# Reshaping a minibinder against a Chryseobacterium Lrp/AsnC regulator

The starting design was a 94-residue minibinder that laid its first and third helices against an Lrp/AsnC family transcriptional regulator from an unclassified Chryseobacterium.

Target sequence: MTVFAQIQLKEHQQKALLSFMNEASKISEVMECYHMTGAFDILLKVCVKDMEEYTAVISNKLSNLPFVGTIQSVFVLTEAKRELGYDIQ

Starting binder: HLSEEELEEERRRIVQELQQLFQSFVNVAPKFNADPSAESLEDLRKIVGKMEKAIDRFKEVAPDSTAVIESLESYFSVIRILYLKLERRFKENQ

Here is the predicted structure of the unmutated complex.
């Protein structure tokens, strides 16, 4: 089960960004972590077994990250394609 | 008697409602665990009830969207089980 978490930080200084991304990257359920352009600051790809595990990840891990403001979860309905990377050759 | 355009808009509205309801459950359930109350249990019950109704409406509006329906029901089934566990635990502690 994959959920995309859209994060807005309480502060937008580079210190806050680096602190958040460093700690977020240590979370085993967080597969990908991106600093984004647009309406929110960080996109996390979170992989868990089910909604119960996702709820625990939110409350026990993501909500405790430094400078976290708001978390908006975007739930995957269907997946048409997933690539692991570009063919560089 | 909805047109194809009205059905598509209703479909989008229901999915957006469900996204908000899933997020609300994820936010409220841990708060209930940390500080149980009859009020917060009732809030959870209302969220779960609205999810069930929204999924039933989605099945009515978009019956052929079988993969989407399966995903929505999968999310909801776990939420419903978690709610029932929280409700039972709360009642046993009264």
């Amino acid at each position: 089960m994959t959920v995309f978490a859209q994060i807005q930080l309480k502060e937008h200084q580079q210190k806050a960004l680096l602190s958040f991304m460093n700690e977020a990257s240590k979370i085993s359920e967080v597969m990908e972590c991106y600093h984004m352009t647009g309406a929110f600051d960080i996109l996390l790809k979170v992989c868990v077994k089910d909604m119960e595990e996702y709820t625990a990840v939110i409350s026990n891990k993501l909500s405790n990250l430094p400078f976290v403001g708001t978390i908006q979860s975007v739930f995957v309905l269907t997946e048409a394609k997933r690539e692991l990377g570009y063919d560089i050759q | 008697h909805l047109s194809e355009e009205e059905l598509e808009e209703e479909r989008r509205r229901i999915v957006q409602e469900l996204q908000q309801l899933f997020q609300s459950f994820v936010n409220v359930a841990p708060k209930f665990n940390a500080d149980p109350s009859a009020e917060s249990l009732e809030d959870l019950r209302k969220i779960v009830g609205k999810m069930e109704k929204a999924i039933d409406r989605f099945k009515e509006v978009a019956p052929d969207s079988t993969a989407v329906i399966e995903s929505l029901e999968s999310y909801f089934s776990v939420i419903r089980i978690l709610y029932l566990k929280l409700e039972r635990r709360f009642k046993e502690n009264q």

On binder helix 1, Val15 and Phe22 met target loop residues Leu77 and Phe75, Gln23 hydrogen-bonded to Ser73 in a target strand, and Val26 and Pro30 rested on the target helix between Tyr54 and Ser59. Binder helix 3 ran from the same loop, where its Ser71 and Tyr75 bonded to the backbone, toward target Met51 and Glu52.

All structures and outcomes here were computed, not measured. Each step was compared with the best design so far, called the reference.

## Step 1: S74Y+L82Y

With S74Y+L82Y, the binder was predicted to bind far more avidly, and it became the reference. On helix 3, Ser74 had lacked a steady partner and Leu82 had only grazed target Glu52. Tyr74 now reached target Met1, while Tyr82 lay against target Met51 and Glu52. The larger rings probably covered surface that had been out of reach, though their contributions were not separated.

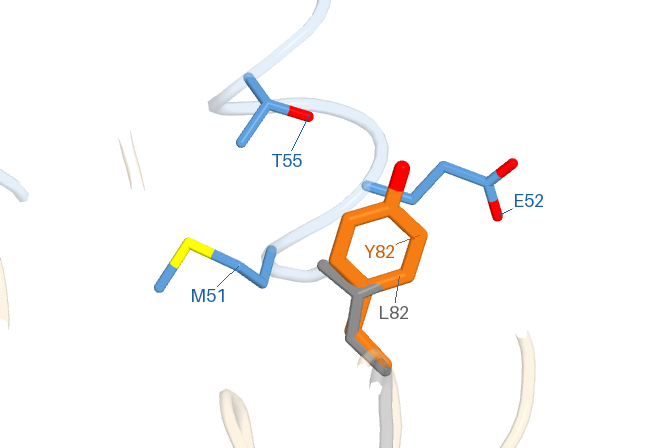
L82Y near target Met51, Glu52 and Thr55, with the old binder laid onto the new pose, the old side chain gray, the new one orange and target residues blue. Dashes in these pictures mark polar contacts in a single prediction; the text follows the consensus of the predictions, so the two can differ.

## Step 2: L18T+V68A+Y82R

With L18T+V68A+Y82R installed, the design was modelled as a far inferior binder. Arg82 formed a salt bridge with target Glu52, Ala68 touched target Leu77, and position 18 stayed peripheral. Binder Ser71 lost its hydrogen bond to the target Leu77 backbone. The new charge pair apparently could not offset the accompanying changes.

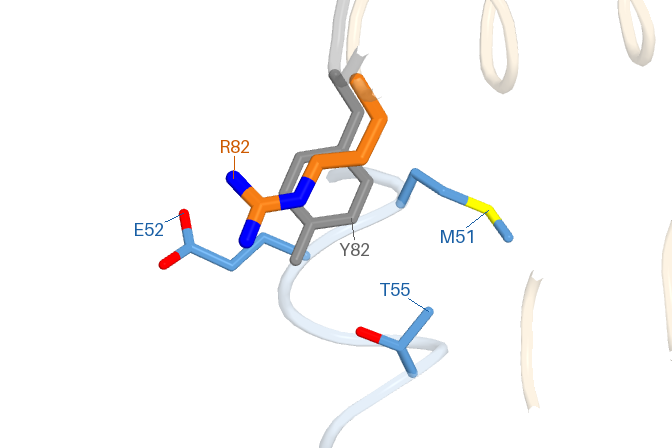
Y82R beside target Met51, Glu52 and Thr55.

## Step 3: L18F+Q23R

The computed verdict on L18F+Q23R was destabilizing for binding. On helix 1, Phe18 gained contact with target Phe75. Arg23 stayed against target Gln72 but lacked glutamine's bond to the target Ser73 backbone, and binder Tyr75 let go of target Val76. The lost hydrogen bonds may have outweighed the added aromatic contact.

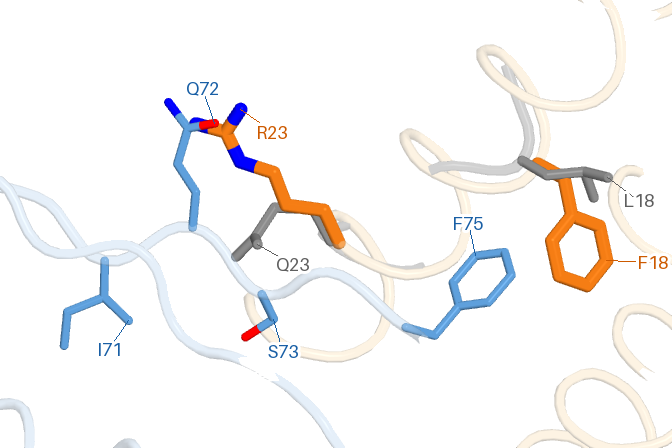
Q23R and L18F with target Ile71, Gln72, Ser73 and Phe75.

## Step 4: Q19N+D35K

Q19N+D35K likely made the binder neither tighter nor looser than the reference, and was not kept. The shorter amide of Asn19 still bonded to the target Ser73 backbone and touched target Val74, which may explain the tolerance. Binder loop position 35 had no lasting contact with either charge.

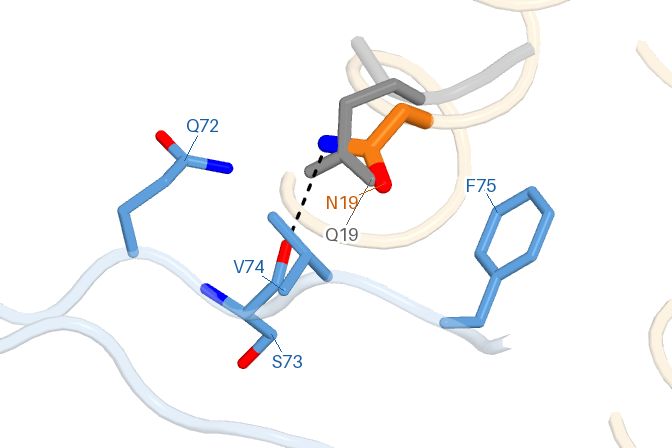
Q19N alongside target residues Gln72 to Phe75.

## Step 5: L7K+P30I+A67G

The predicted outcome of L7K+P30I+A67G for engagement of the target was an improvement, and all three were carried forward. Pro30 had touched target Thr55 and Ser59, whereas Ile30 met Thr55 and Ile58, plausibly a better hydrophobic match. Binder Tyr82 also gained a hydrogen bond to target Thr55. Lys7 and Gly67 made little or no contact, but indirect contributions could not be excluded.

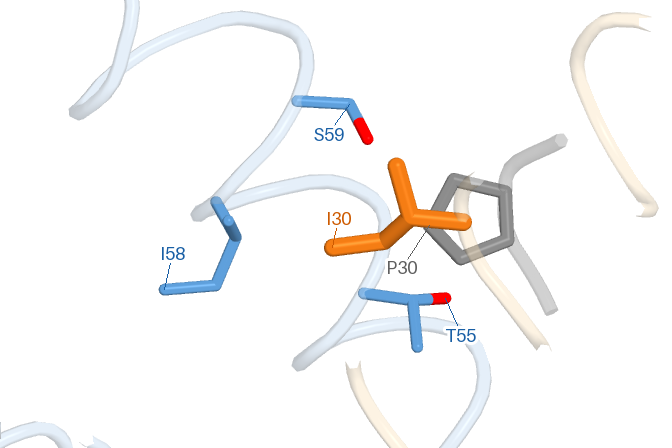
P30I beside target Thr55, Ile58 and Ser59.

## Step 6: Q19N+S71E

With Q19N+S71E, the binder was expected to bind less avidly. Ser71 had bonded to the backbone of target Val76 and Leu77; glutamate kept only the packing against Leu77. A small hydroxyl probably suited this close approach better than a long, charged side chain. Asn19 also missed the bond to target Ser73 that it had made in step 4.

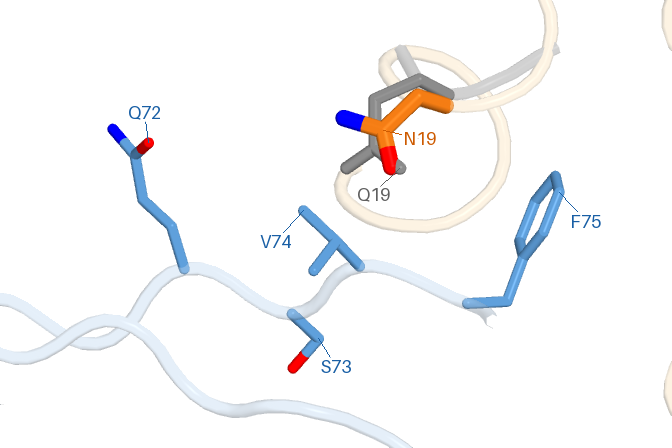
Q19N with target Gln72, Ser73, Val74 and Phe75.

## Step 7: Y75E+R89V

Carrying Y75E+R89V, the design was predicted to be an inferior binder. Binder Tyr75 had touched target Met1, Phe75 and Val76 and bonded to the backbone of Thr2 and Val76. Glutamate retained only the Phe75 contact. Farther along helix 3, Val89 gave up arginine's salt bridge with target Glu52. Either loss could have mattered.

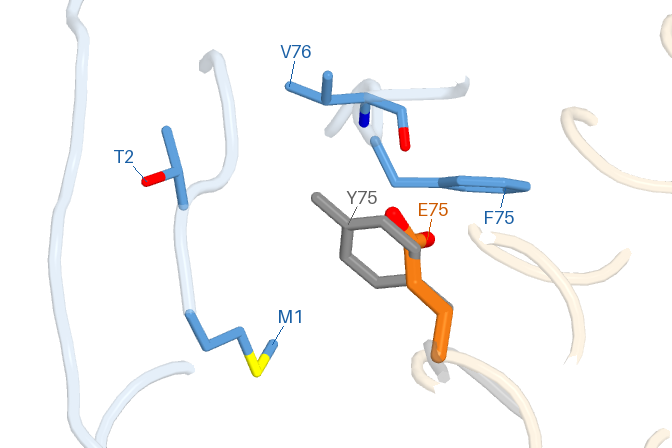
Y75E among target Met1, Thr2, Phe75 and Val76.

## Step 8: Q19N+V68I+S71E

Q19N+V68I+S71E was computed to destabilize binding. As in step 6, binder positions 19 and 71 lost their hydrogen bonds to the target backbone. Ile68 met target Leu77 where valine had met Thr78, which seemingly did not compensate.

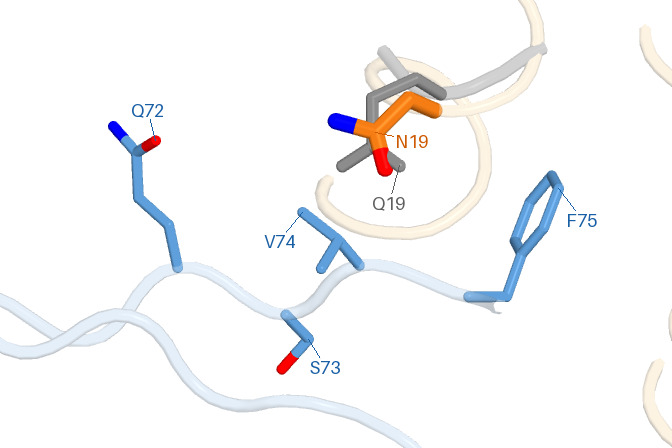
Q19N next to the target segment from Gln72 to Phe75.

## Step 9: F22V+Q23L

F22V+Q23L made for a far looser binder than the reference in the prediction. Phe22 had spanned target Val3, Met51, Ser73, Val74 and Phe75, but valine reached only Phe75. Leu23, lacking a polar side chain, lost the bond to the target Ser73 backbone. Helix 1 thus appeared to lose a hydrophobic anchor and a polar one together.

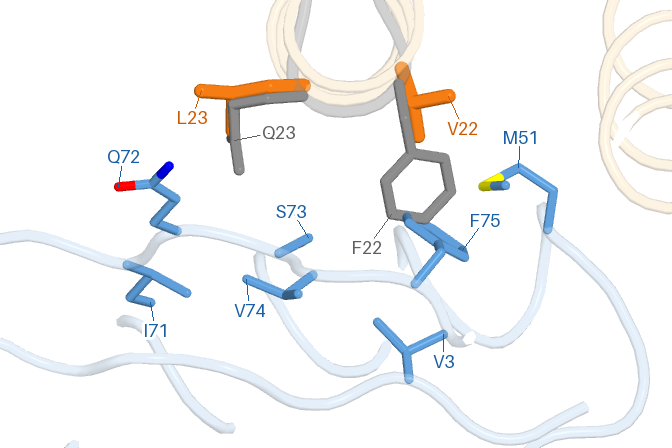
F22V and Q23L with target Val3, Met51 and Ile71 to Phe75.

## Step 10: E4P+Q23N+V68I

E4P+Q23N+V68I brought essentially no change in modelled engagement, so the reference stayed. Asn23 preserved the contact with target Gln72 and the bond to the Ser73 backbone, suggesting that the amide mattered more than its reach. Ile68 touched target Thr78 as valine had, and Pro4 lay outside the interface.

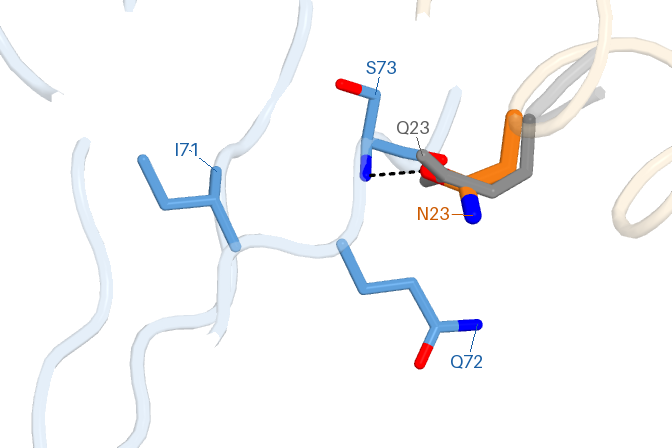
Q23N beside target Ile71, Gln72 and Ser73.

## Step 11: Y75H+Y82W

With Y75H+Y82W, the binder was predicted to bind much less avidly. His75 kept the bond to target Val76 but lost target Met1 and Thr2. Trp82 still covered target Met51 and Glu52, without the hydrogen bond to Thr55. Aromatic character alone seemed insufficient at one or both sites, where tyrosine's shape and hydroxyl may have counted.

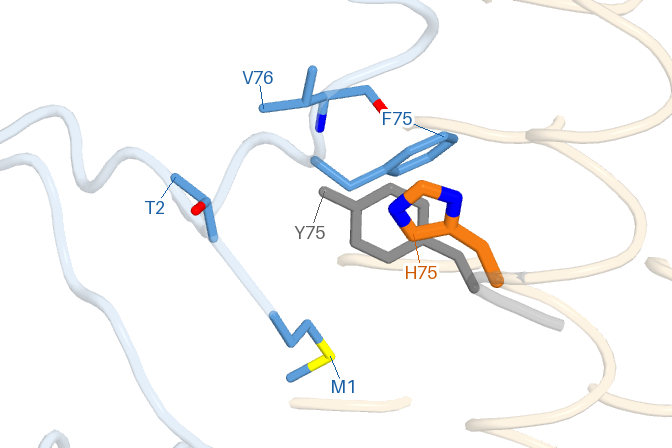
Y75H among target Met1, Thr2, Phe75 and Val76.

## Step 12: Q19L+A29V

With Q19L+A29V in place, the design was modelled as an inferior binder. Leu19 lost the bond to the target Ser73 backbone. Val29 gained contact with target Thr55, while binder Ile30 lost its packing there and Tyr82 its hydrogen bond. The added bulk may have displaced its neighbours.

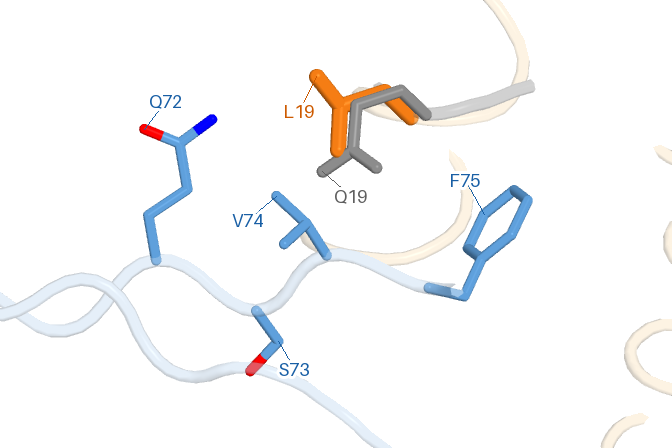
Q19L alongside target residues Gln72 to Phe75.

## Step 13: A29I+I30L+K85R

For A29I+I30L+K85R, the predicted verdict was destabilizing. Leu30 kept isoleucine's partners, and Arg85 added a salt bridge with target Glu52. However, Ile29 moved against target Thr55, and binder Tyr82 again lost its bond there. The echo of step 12 suggested crowding, although position 29 was never changed alone.

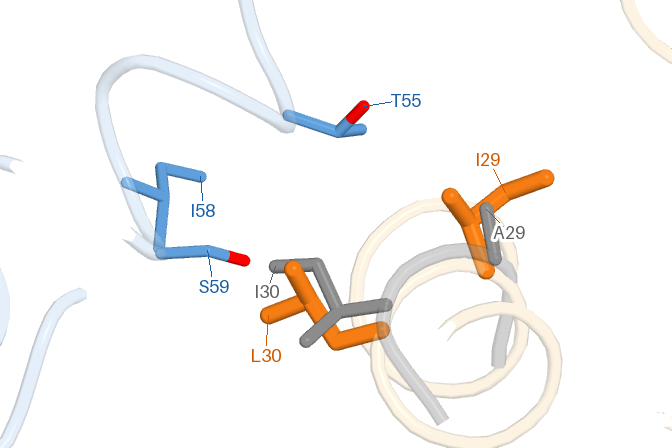
I30L and A29I beside target Thr55, Ile58 and Ser59.

## Step 14: V68I+V78A

V68I+V78A gave a tighter predicted binder, which became the reference. On helix 3, Ile68 kept valine's contact with target Thr78. Val78 had rested on target Met1, Asp50 and Met51, while alanine merely brushed the methionines. The contacts did not explain the gain, and V68I had previously appeared only alongside other replacements, leaving the credit unresolved.

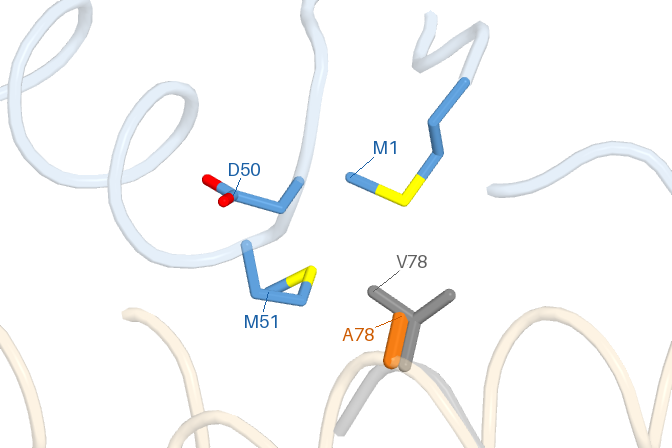
V78A near target Met1, Asp50 and Met51.

## Step 15: L18H+Q19I+F22M

The computed outcome of L18H+Q19I+F22M was a loss of engagement. Neither His18 nor Ile19 held a steady contact, so position 19's bond to target Ser73 disappeared. Met22 kept target Phe75 but lost Val3, Met51 and Ser73. A flexible chain probably filled this site less well than a ring.

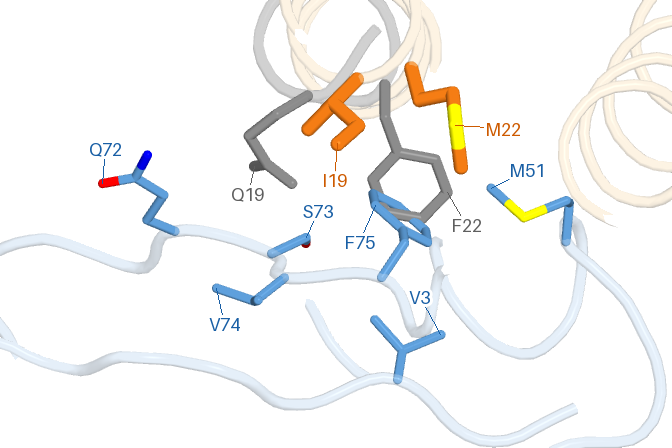
F22M and Q19I with target Val3, Met51 and Gln72 to Phe75.

## Step 16: F22Y+Y74V

With F22Y+Y74V, the binder was expected to hold the target less avidly. Tyr22, like valine and methionine before it, reached only target Phe75, perhaps because its hydroxyl fitted poorly in a largely nonpolar site. Val74 lost tyrosine's packing and backbone hydrogen bond with target Met1.

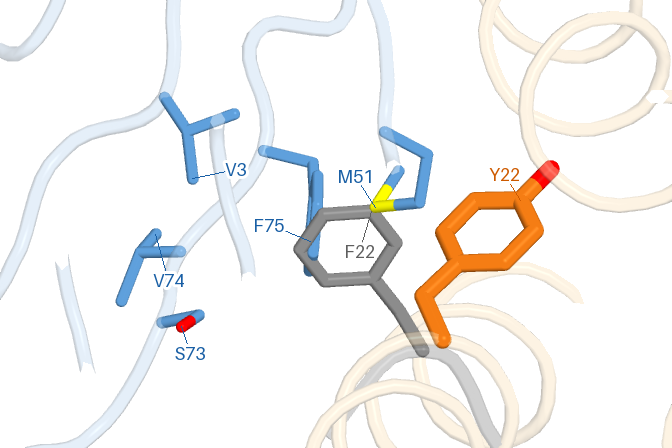
F22Y among target Val3, Met51, Ser73, Val74 and Phe75.

## Step 17: L18K+I68T

Installing L18K+I68T produced an inferior binder in the prediction. Lys18 remained at the fringe of target Phe75, and position 68 switched from target Thr78 to Leu77. These modest shifts offered no clear cause, though both replacements made the interface rim more polar.

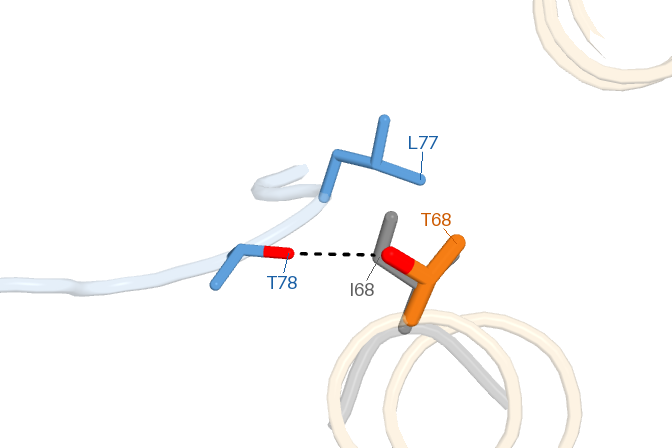
I68T beside target Leu77 and Thr78.

## Step 18: Q23L+A29R

Q23L+A29R was computed to be strongly destabilizing for binding. The binder could not be placed reliably, so its contacts were unknown. Earlier steps suggested two possible causes on helix 1: removal of the amide at 23 and added bulk at 29.

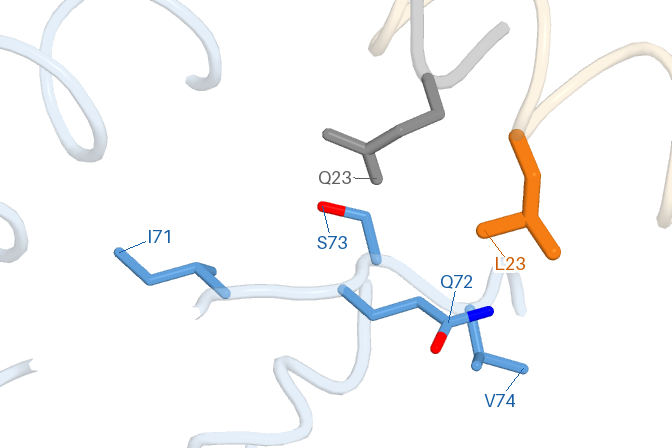
Q23L with target Ile71, Gln72, Ser73 and Val74.

## Step 19: E70R+S77N

E70R+S77N left predicted binding about as tight as the reference's and was not adopted. Neither helix 3 position engaged the target steadily before or after, which probably explained the indifference.

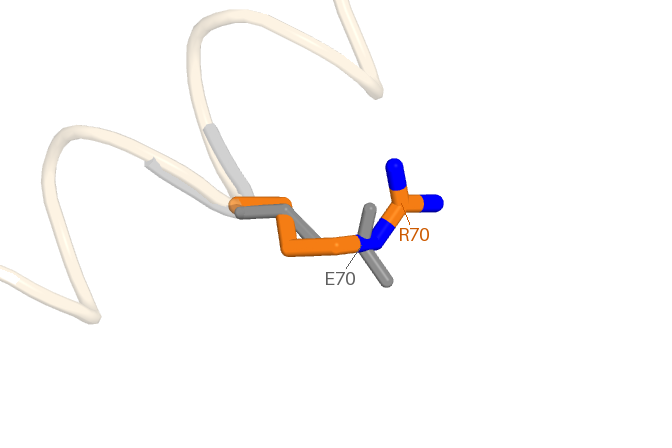
E70R, with no target residue close enough to be drawn.

## The final design

The best design came from step 14 and carried L7K+P30I+A67G+V68I+S74Y+V78A+L82Y. It was predicted to bind far better than the start, with a confidently modelled interface.

Final binder: HLSEEEKEEERRRIVQELQQLFQSFVNVAIKFNADPSAESLEDLRKIVGKMEKAIDRFKEVAPDSTGIIESLEYYFSAIRIYYLKLERRFKENQ

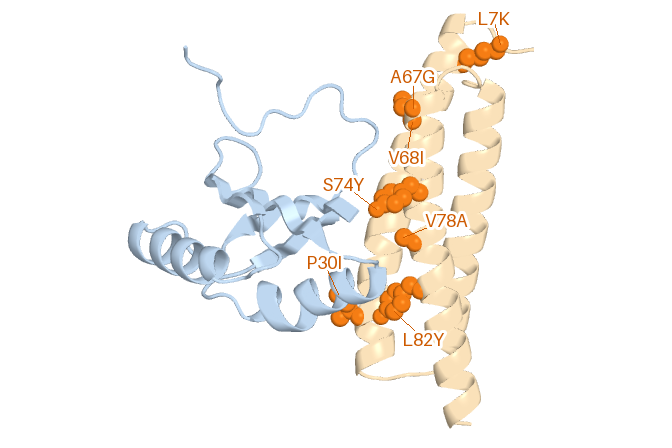
The whole final complex, with the target pale blue, the binder pale orange and side chains that differ from the start as orange spheres.

## What this target wants from a binder

On binder helix 1, the predictions favored phenylalanine at 22 against target Val3, Met51 and Phe75, flanked by amides at 19 and 23 that bonded to the target Ser73 backbone. Asparagine could serve, but at 19 it held that bond less consistently than glutamine. Hydrophobic Phe25, Val26 and Ile30 covered the target helix, with a small alanine at binder position 29.

On helix 3, they favored serine at 71 for the target loop backbone and tyrosines at 74, 75 and 82, each combining packing with hydrogen bonding. Binder Ile68 and Ala78 were favored as a pair, while Lys85 and Arg89 supplied positive charge beside target Glu52.

Because replacements always came in groups, the cautions remain inferences. The predictions argued against replacing binder Phe22, Tyr75 or Tyr82, removing the amides at 19 and 23, putting glutamate at 71, or enlarging 29. An added salt bridge or packing contact did not ensure a predicted gain, particularly when existing hydrogen bonds were lost with it.